Student: A tryptophan on one strand stands out in this site on L-2,4-diaminobutyric acid acetyltransferase, from Gammaproteobacteria.
The target: MMNDVITLHKPKAEDGMDLFELVERCPPLDPNSSYCNLLHCSHFAETGVAATCNNRLVGFVSGYLKPSTSDVWFVWQVAVDAEARGCGLAKRMLKSVLERQNLTNVKYIETTITLDNKASWGLFKSLAKELNAAIEEEPFFDEQKHFKGKHNTEYLVRIGPFS
The starting minibinder, 83 residues long: MSPEARRIFDSLSERQQEYVLVIMAAMRLAGLGDEWLWWTLAEVAGRGDNPAWYRYLADEVARHLDPEEAERLRRRVEEVLAR

Modelled complex:
Amino acid sequence: MMNDVITLHKPKAEDGMDLFELVERCPPLDPNSSYCNLLHCSHFAETGVAATCNNRLVGFVSGYLKPSTSDVWFVWQVAVDAEARGCGLAKRMLKSVLERQNLTNVKYIETTITLDNKASWGLFKSLAKELNAAIEEEPFFDEQKHFKGKHNTEYLVRIGPFS
Amino acid sequence: MSPEARRIFDSLSERQQEYVLVIMAAMRLAGLGDEWLWWTLAEVAGRGDNPAWYRYLADEVARHLDPEEAERLRRRVEEVLAR
Repeated sequence: MMNDVITLHKPKAEDGMDLFELVERCPPLDPNSSYCNLLHCSHFAETGVAATCNNRLVGFVSGYLKPSTSDVWFVWQVAVDAEARGCGLAKRMLKSVLERQNLTNVKYIETTITLDNKASWGLFKSLAKELNAAIEEEPFFDEQKHFKGKHNTEYLVRIGPFS
Repeated sequence: MSPEARRIFDSLSERQQEYVLVIMAAMRLAGLGDEWLWWTLAEVAGRGDNPAWYRYLADEVARHLDPEEAERLRRRVEEVLAR
């Protein structure tokens, strides 16, 4: 299973439900609405990637170019099915998107990571090292956390600049 | 608003819909294109009830407005969030 061929491809609208189910299988990722997943498989498909093994979705990177600063690729989520872990699929997916023609002007990657998500921290720190780029983070203020108190601190993470 | 964008909009809560309408009016005033609407819809649909992100999005649009219009946008957003 782990050694089966994993094929990367641009997302398609019909991947939306499979994406929803993949994210559900990948704690600690937050669930997305079905409409959010559909957008990442349609309007944002050019800045995301799906990974398929034996006709099964086993990985996904969702993201978009920030309209305010189009040299920033915002990574919404990185999902890797447990069966596909341990072979560098997450980093392979991220790098494949960065190599696309429509991302040639990207100089920064941004994402949000909760403090306790060690896998995501390790992934993005490793990516920054490979890109020979700085990685910085700042706490993102969450008024629900400060007033109603049920959410882990999220950090806004920025990698860059890179060439 | 396209039929696809309308379907997403209709799925949102009343507060989320009001927020999107406030942002759309500001985007139109700033002359910003449709990619800003899709961005707004994705963030609102995906993040749920997260006022910090709603303020962040509003600040990004406000960078394209003169100071008086930017302050008016921020005030409208706070009114929506206070409900």
How do they meet?

Tutor: That target residue, Trp76, lies against binder Arg47, in a loop. The binder's helix 1 covers target Tyr35 and Leu39, helix 3 reaches Tyr64 and Pro67, and helix 4 meets Phe74 and Phe140. All structures and outcomes here are computed predictions, not measurements.

Student: Is the first round, W38F+L41V, enhancing, neutral or detrimental?

Tutor: Strongly detrimental, by prediction, with no reliable pose. In helix 3, Trp38 rests on target Leu39 and His43, while Leu41 grazes Leu39. Shrinking both may leave that patch underfilled.

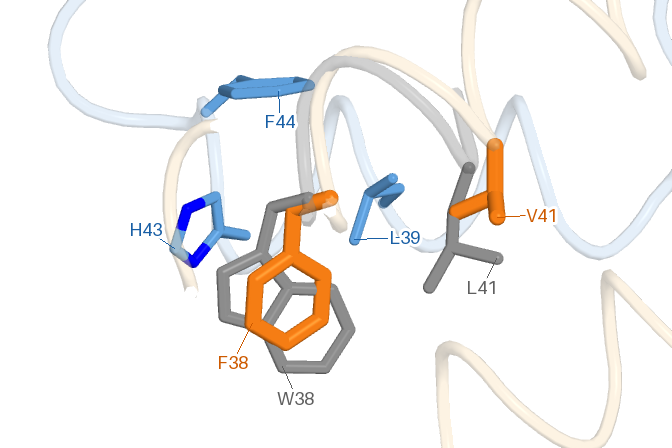
W38F+L41V near target Leu39, His43 and Phe44, with old side chains gray, new ones orange and target residues blue. Throughout, dashed lines are the polar contacts of just the one model drawn; only those that persist from model to model count as bonds in the text.

Student: Does R7I+R63Y bind worse than the current lead, our starting design?

Tutor: No, about the same in the model, so the lead stays. Ile7 in helix 1 settles against target Tyr35, which arginine only brushes, while position 63 in helix 4 loses its faint contact with target Ser68.

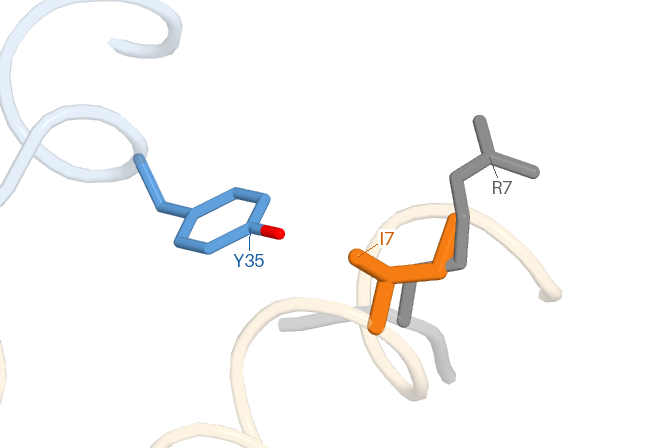
R7I beside target Tyr35.

Student: Is binding better after R47H+R63E, or not?

Tutor: It's predicted to be worse, and the pose is uncertain. Histidine may be too short to lie along target Trp76 as arginine does, though the charge reversal at binder position 63 could also contribute.

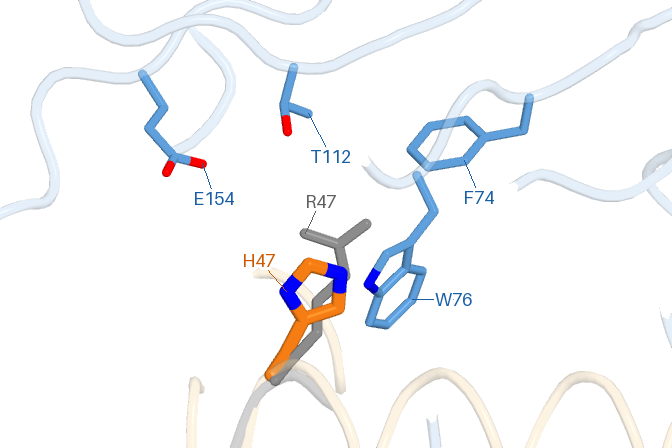
R47H near target Phe74, Trp76 and Glu154.

Student: What happens to affinity with I8A+A45Q?

Tutor: Predicted affinity holds steady, and neither is kept. Gln45 in helix 3 hydrogen-bonds to target Ser33 and leans on Tyr35 and Cys36, but Ala8 in helix 1 gives up most of isoleucine's contact with target Tyr35 and Leu39. The effects may cancel.

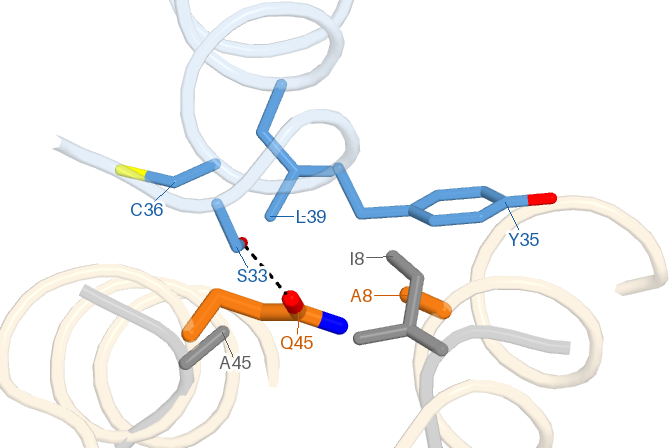
I8A+A45Q among target Ser33, Tyr35, Cys36 and Leu39.

Student: Does L57A gain or lose affinity?

Tutor: It gains predicted affinity and becomes the current lead. Neither side chain at this helix 4 position holds a target contact, so the effect is presumably indirect. Binder Glu43 now rests on target Tyr64 and Ala45 on Cys36, although binder Trp53 slips off Phe74 and Thr112.

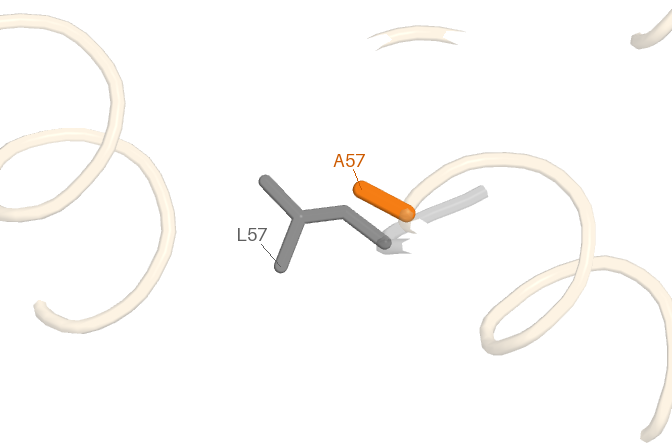
L57A, with no target residue close enough to draw.

Student: What's I8L+R47K likely to do?

Tutor: Likely diminish binding sharply, with no dependable pose. In the lead, Ile8 fits against target Tyr35 and Leu39, and Arg47 both contacts target Trp76 and forms a salt bridge with Glu154. Lysine keeps the charge but lacks the flat guanidinium group, and leucine branches differently. Either could matter.

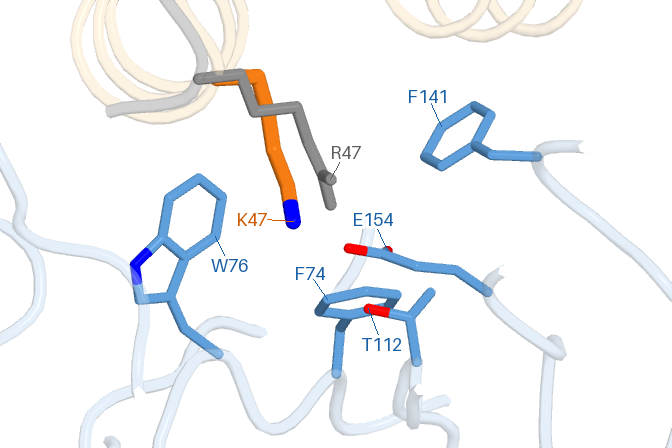
R47K near target Trp76, Thr112 and Glu154.

Student: How would you classify E4K+A42Q?

Tutor: As highly detrimental in the prediction, which finds no convincing pose. Glu4 in helix 1 hydrogen-bonds to target Ser42, and Ala42 in helix 3 sits against target Phe44. Lysine could break that bond, and glutamine may not fit.

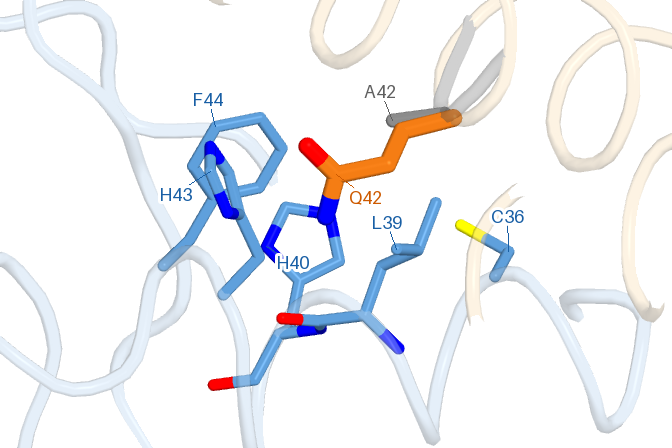
A42Q, laid onto the earlier pose, near target Leu39, His43 and Phe44.

Student: Is L41W a worse binder than the current lead?

Tutor: Yes, it's expected to bind worse. Tryptophan only skims target Leu39, as leucine does, so its bulk adds little, and binder Glu4 loses its bond to target Ser42.

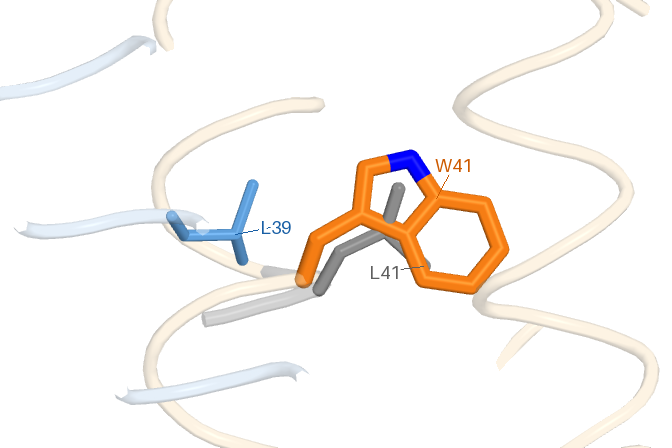
L41W beside target Leu39.

Student: Does A45L+N50Y improve binding?

Tutor: No, it's predicted to be far worse, with no trustworthy pose. Ala45 bonds through its backbone to target Ser33 and touches Cys36, while Asn50, in the binder's loop, just reaches target Phe147. Either larger side chain might disturb that fit.

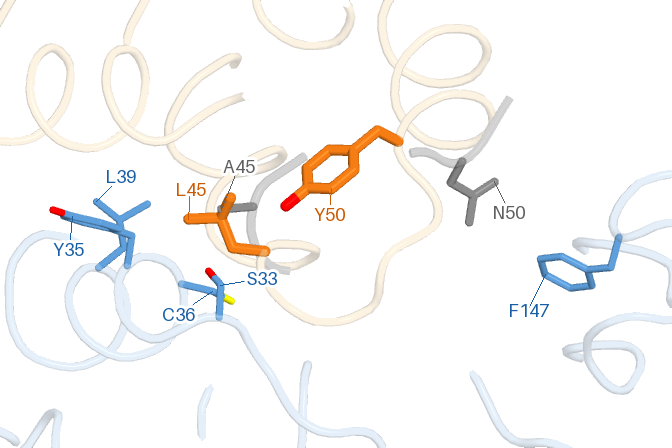
A45L+N50Y, laid onto the earlier pose, near target Ser33, Cys36 and Phe147.

Student: What does E4G+A45H do to affinity?

Tutor: Modelled affinity falls. His45 bonds to target Ser33 and contacts Tyr35, but Gly4 cannot replace the bond to target Ser42, and glycine may loosen helix 1. Binder Arg47 also loses its salt bridge to target Glu154.

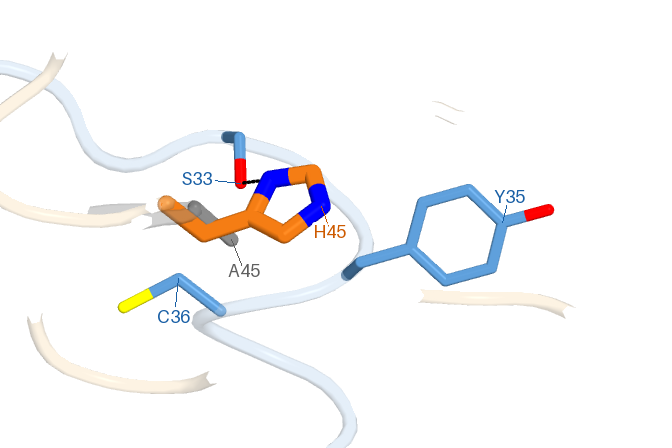
A45H near target Ser33, Tyr35 and Cys36.

Student: Is affinity gained or lost with S11G+E35S?

Tutor: Neither, by prediction, so the lead stands. Gly11 in helix 1 keeps less of serine's contact with target Tyr35, and position 35 in helix 3 stays at the fringe of target Pro67. Both seem peripheral here.

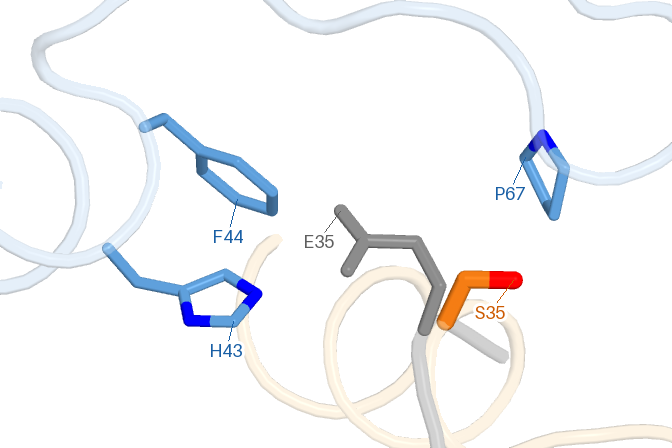
E35S near target His43, Phe44 and Pro67.

Student: What should I expect from L41W+R47F?

Tutor: Much weaker predicted binding, and an unresolved pose. Binder Phe47 might lie against target Trp76, but cannot pair with Glu154. L41W is already unfavorable alone, so phenylalanine's share is unclear.

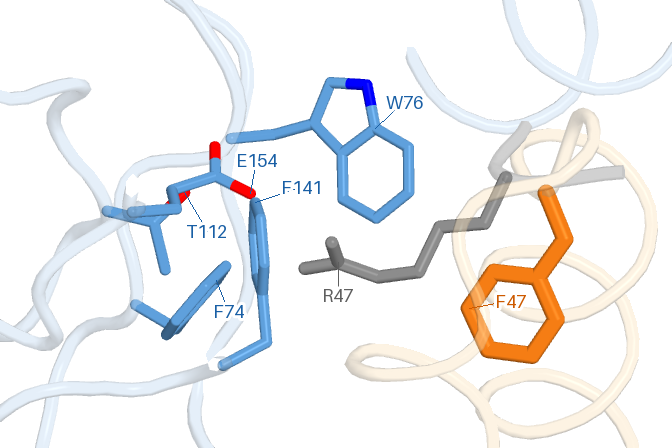
R47F near target Trp76, Phe141 and Glu154.

Student: Is Y19F+L21R enhancing, neutral or detrimental?

Tutor: Enhancing, in the model, and both join the current lead. These helix 2 positions have no lasting target contact before or after, so the interface doesn't explain the gain.

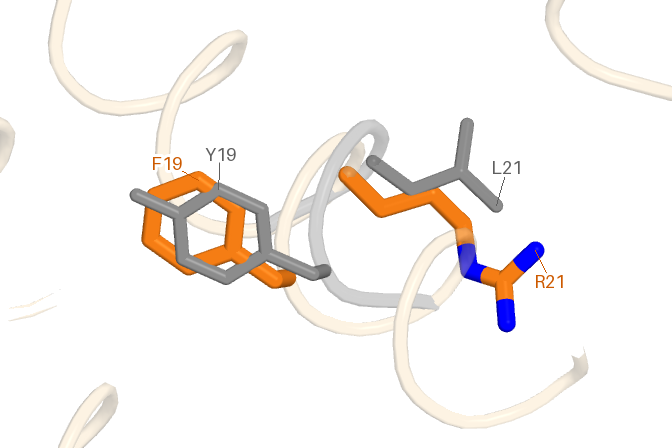
Y19F+L21R, with no target residue within drawing range.

Student: Does E43L+D49G+A82R bind worse than that lead?

Tutor: Yes, it's predicted to. Glu43 in helix 3 hydrogen-bonds to target Tyr64 and lies against it and Trp76, whereas leucine keeps only Trp76. Binder Arg47 trades its Glu154 salt bridge for a bond to Trp76's backbone. Positions 49, in the loop, and 82, in helix 5, stay clear of the target.

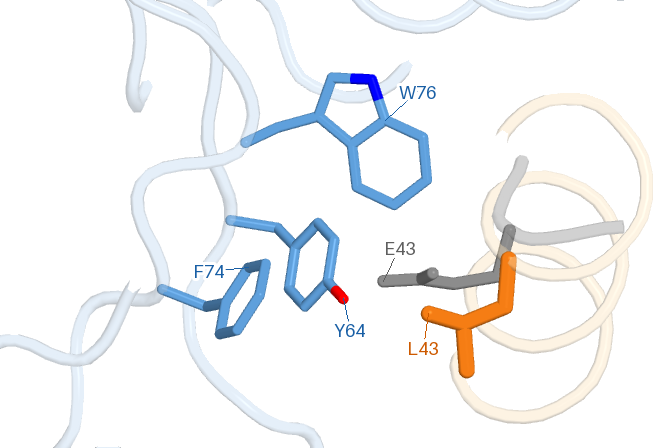
E43L near target Tyr64, Phe74 and Trp76.

Student: Is binding better with E43L alone?

Tutor: No, far worse by prediction. Again binder Leu43 misses target Tyr64, and Arg47 loses Glu154. The other substitutions in the previous round apparently soften the cost.

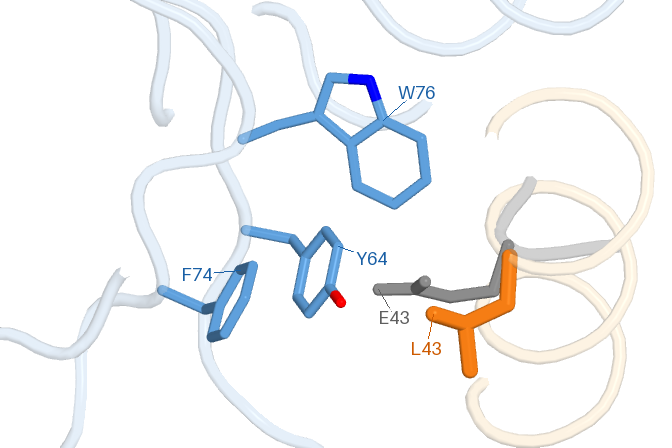
E43L alone, with target Tyr64, Phe74 and Trp76.

Student: What happens to affinity with E43L+D49G+Y54W?

Tutor: Predicted affinity rises greatly, making this the current lead. Binder Leu43 now lies against both target Tyr64 and Trp76, a good setting for a hydrophobic side chain. The Glu154 salt bridge goes again, but binder Ala45 and Arg47 bond backbone to backbone with target Ser33 and Pro31, and binder Glu35 bonds to target His43. Neither Gly49 nor Trp54, in helix 4, holds a target contact. Perhaps glycine frees the loop while tryptophan adjusts the fold, but neither is tested alone.

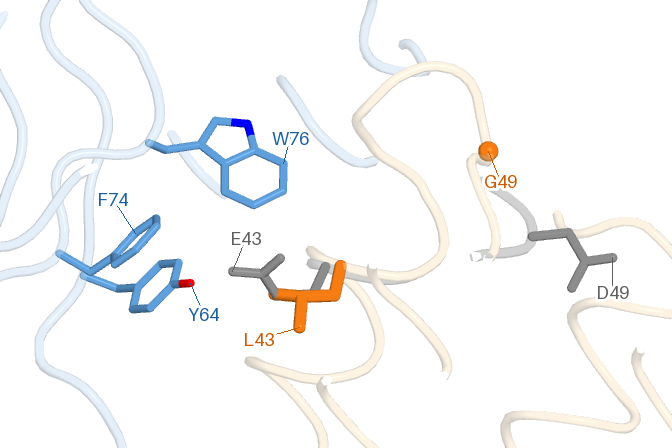
E43L+D49G near target Tyr64, Phe74 and Trp76.

Student: On this lead, does L41W gain or lose affinity?

Tutor: It loses predicted affinity. Trp41 still scarcely reaches target Leu39. Binder Arg47 regains Glu154 and adds contacts with target Asp30 and Thr112, so the contacts don't account for the drop.

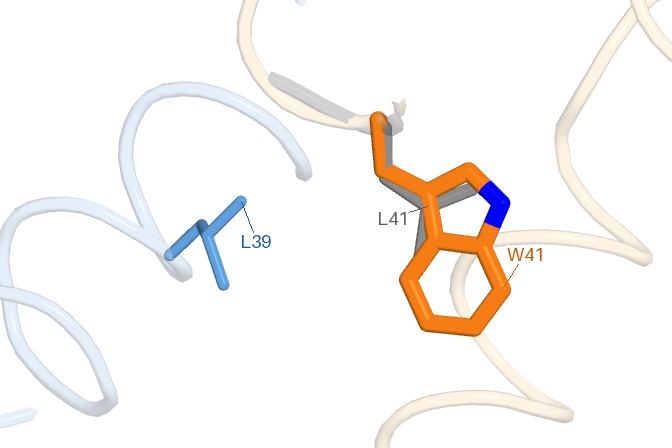
L41W on the newer lead, beside target Leu39.

Student: What's L43F+N50Q likely to do?

Tutor: Likely diminish binding. Binder Phe43 still meets target Tyr64 and Trp76, and Gln50 keeps asparagine's contact with target Phe147. But binder Arg47 loses its backbone bond to Pro31, and Trp53 leaves Trp76, suggesting that the added bulk displaces neighbors.

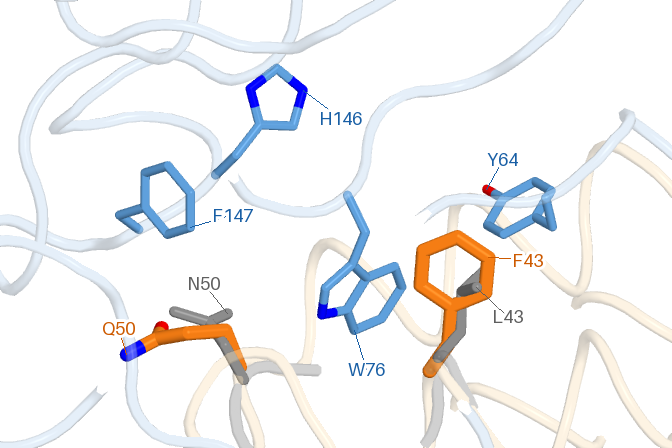
L43F+N50Q near target Tyr64, Trp76, His146 and Phe147.

Student: Which design comes out best overall?

Tutor: The one carrying Y19F+L21R+E43L+D49G+Y54W+L57A, predicted to bind far better than the start, with a confidently modelled interface.
Its sequence: MSPEARRIFDSLSERQQEFVRVIMAAMRLAGLGDEWLWWTLALVAGRGGNPAWWRYAADEVARHLDPEEAERLRRRVEEVLAR

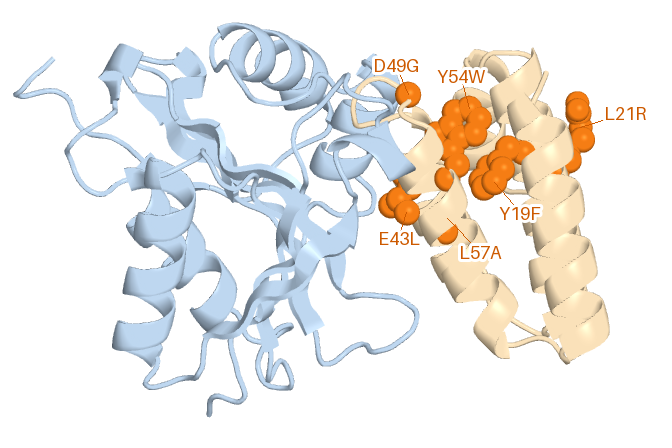
The final complex, with the target pale blue, the binder pale orange and changed side chains as orange spheres.

Student: So what does this target want?

Tutor: The predictions favor hydrophobic cover for its aromatic residues. Binder Leu43, Arg47 and Trp53 surround target Trp76, with Trp53 and Tyr56 also covering Phe140 and Phe141. Binder Trp36 and Trp39 meet target Pro67, while Trp38 and Ile8 meet Leu39. Polar contacts come from binder Glu4 and Glu35, and from the backbone of residues 45, 47 and 48 along target Pro31 to Ser33.

They favor keeping arginine at 47, although its salt bridge is dispensable and its replacements are only tested in pairs. Small residues look safest at 42 and 50. Avoid tryptophan at 41, and leucine at 43 without Gly49 and Trp54. Positions away from the target deserve attention too, since every predicted improvement includes a substitution there.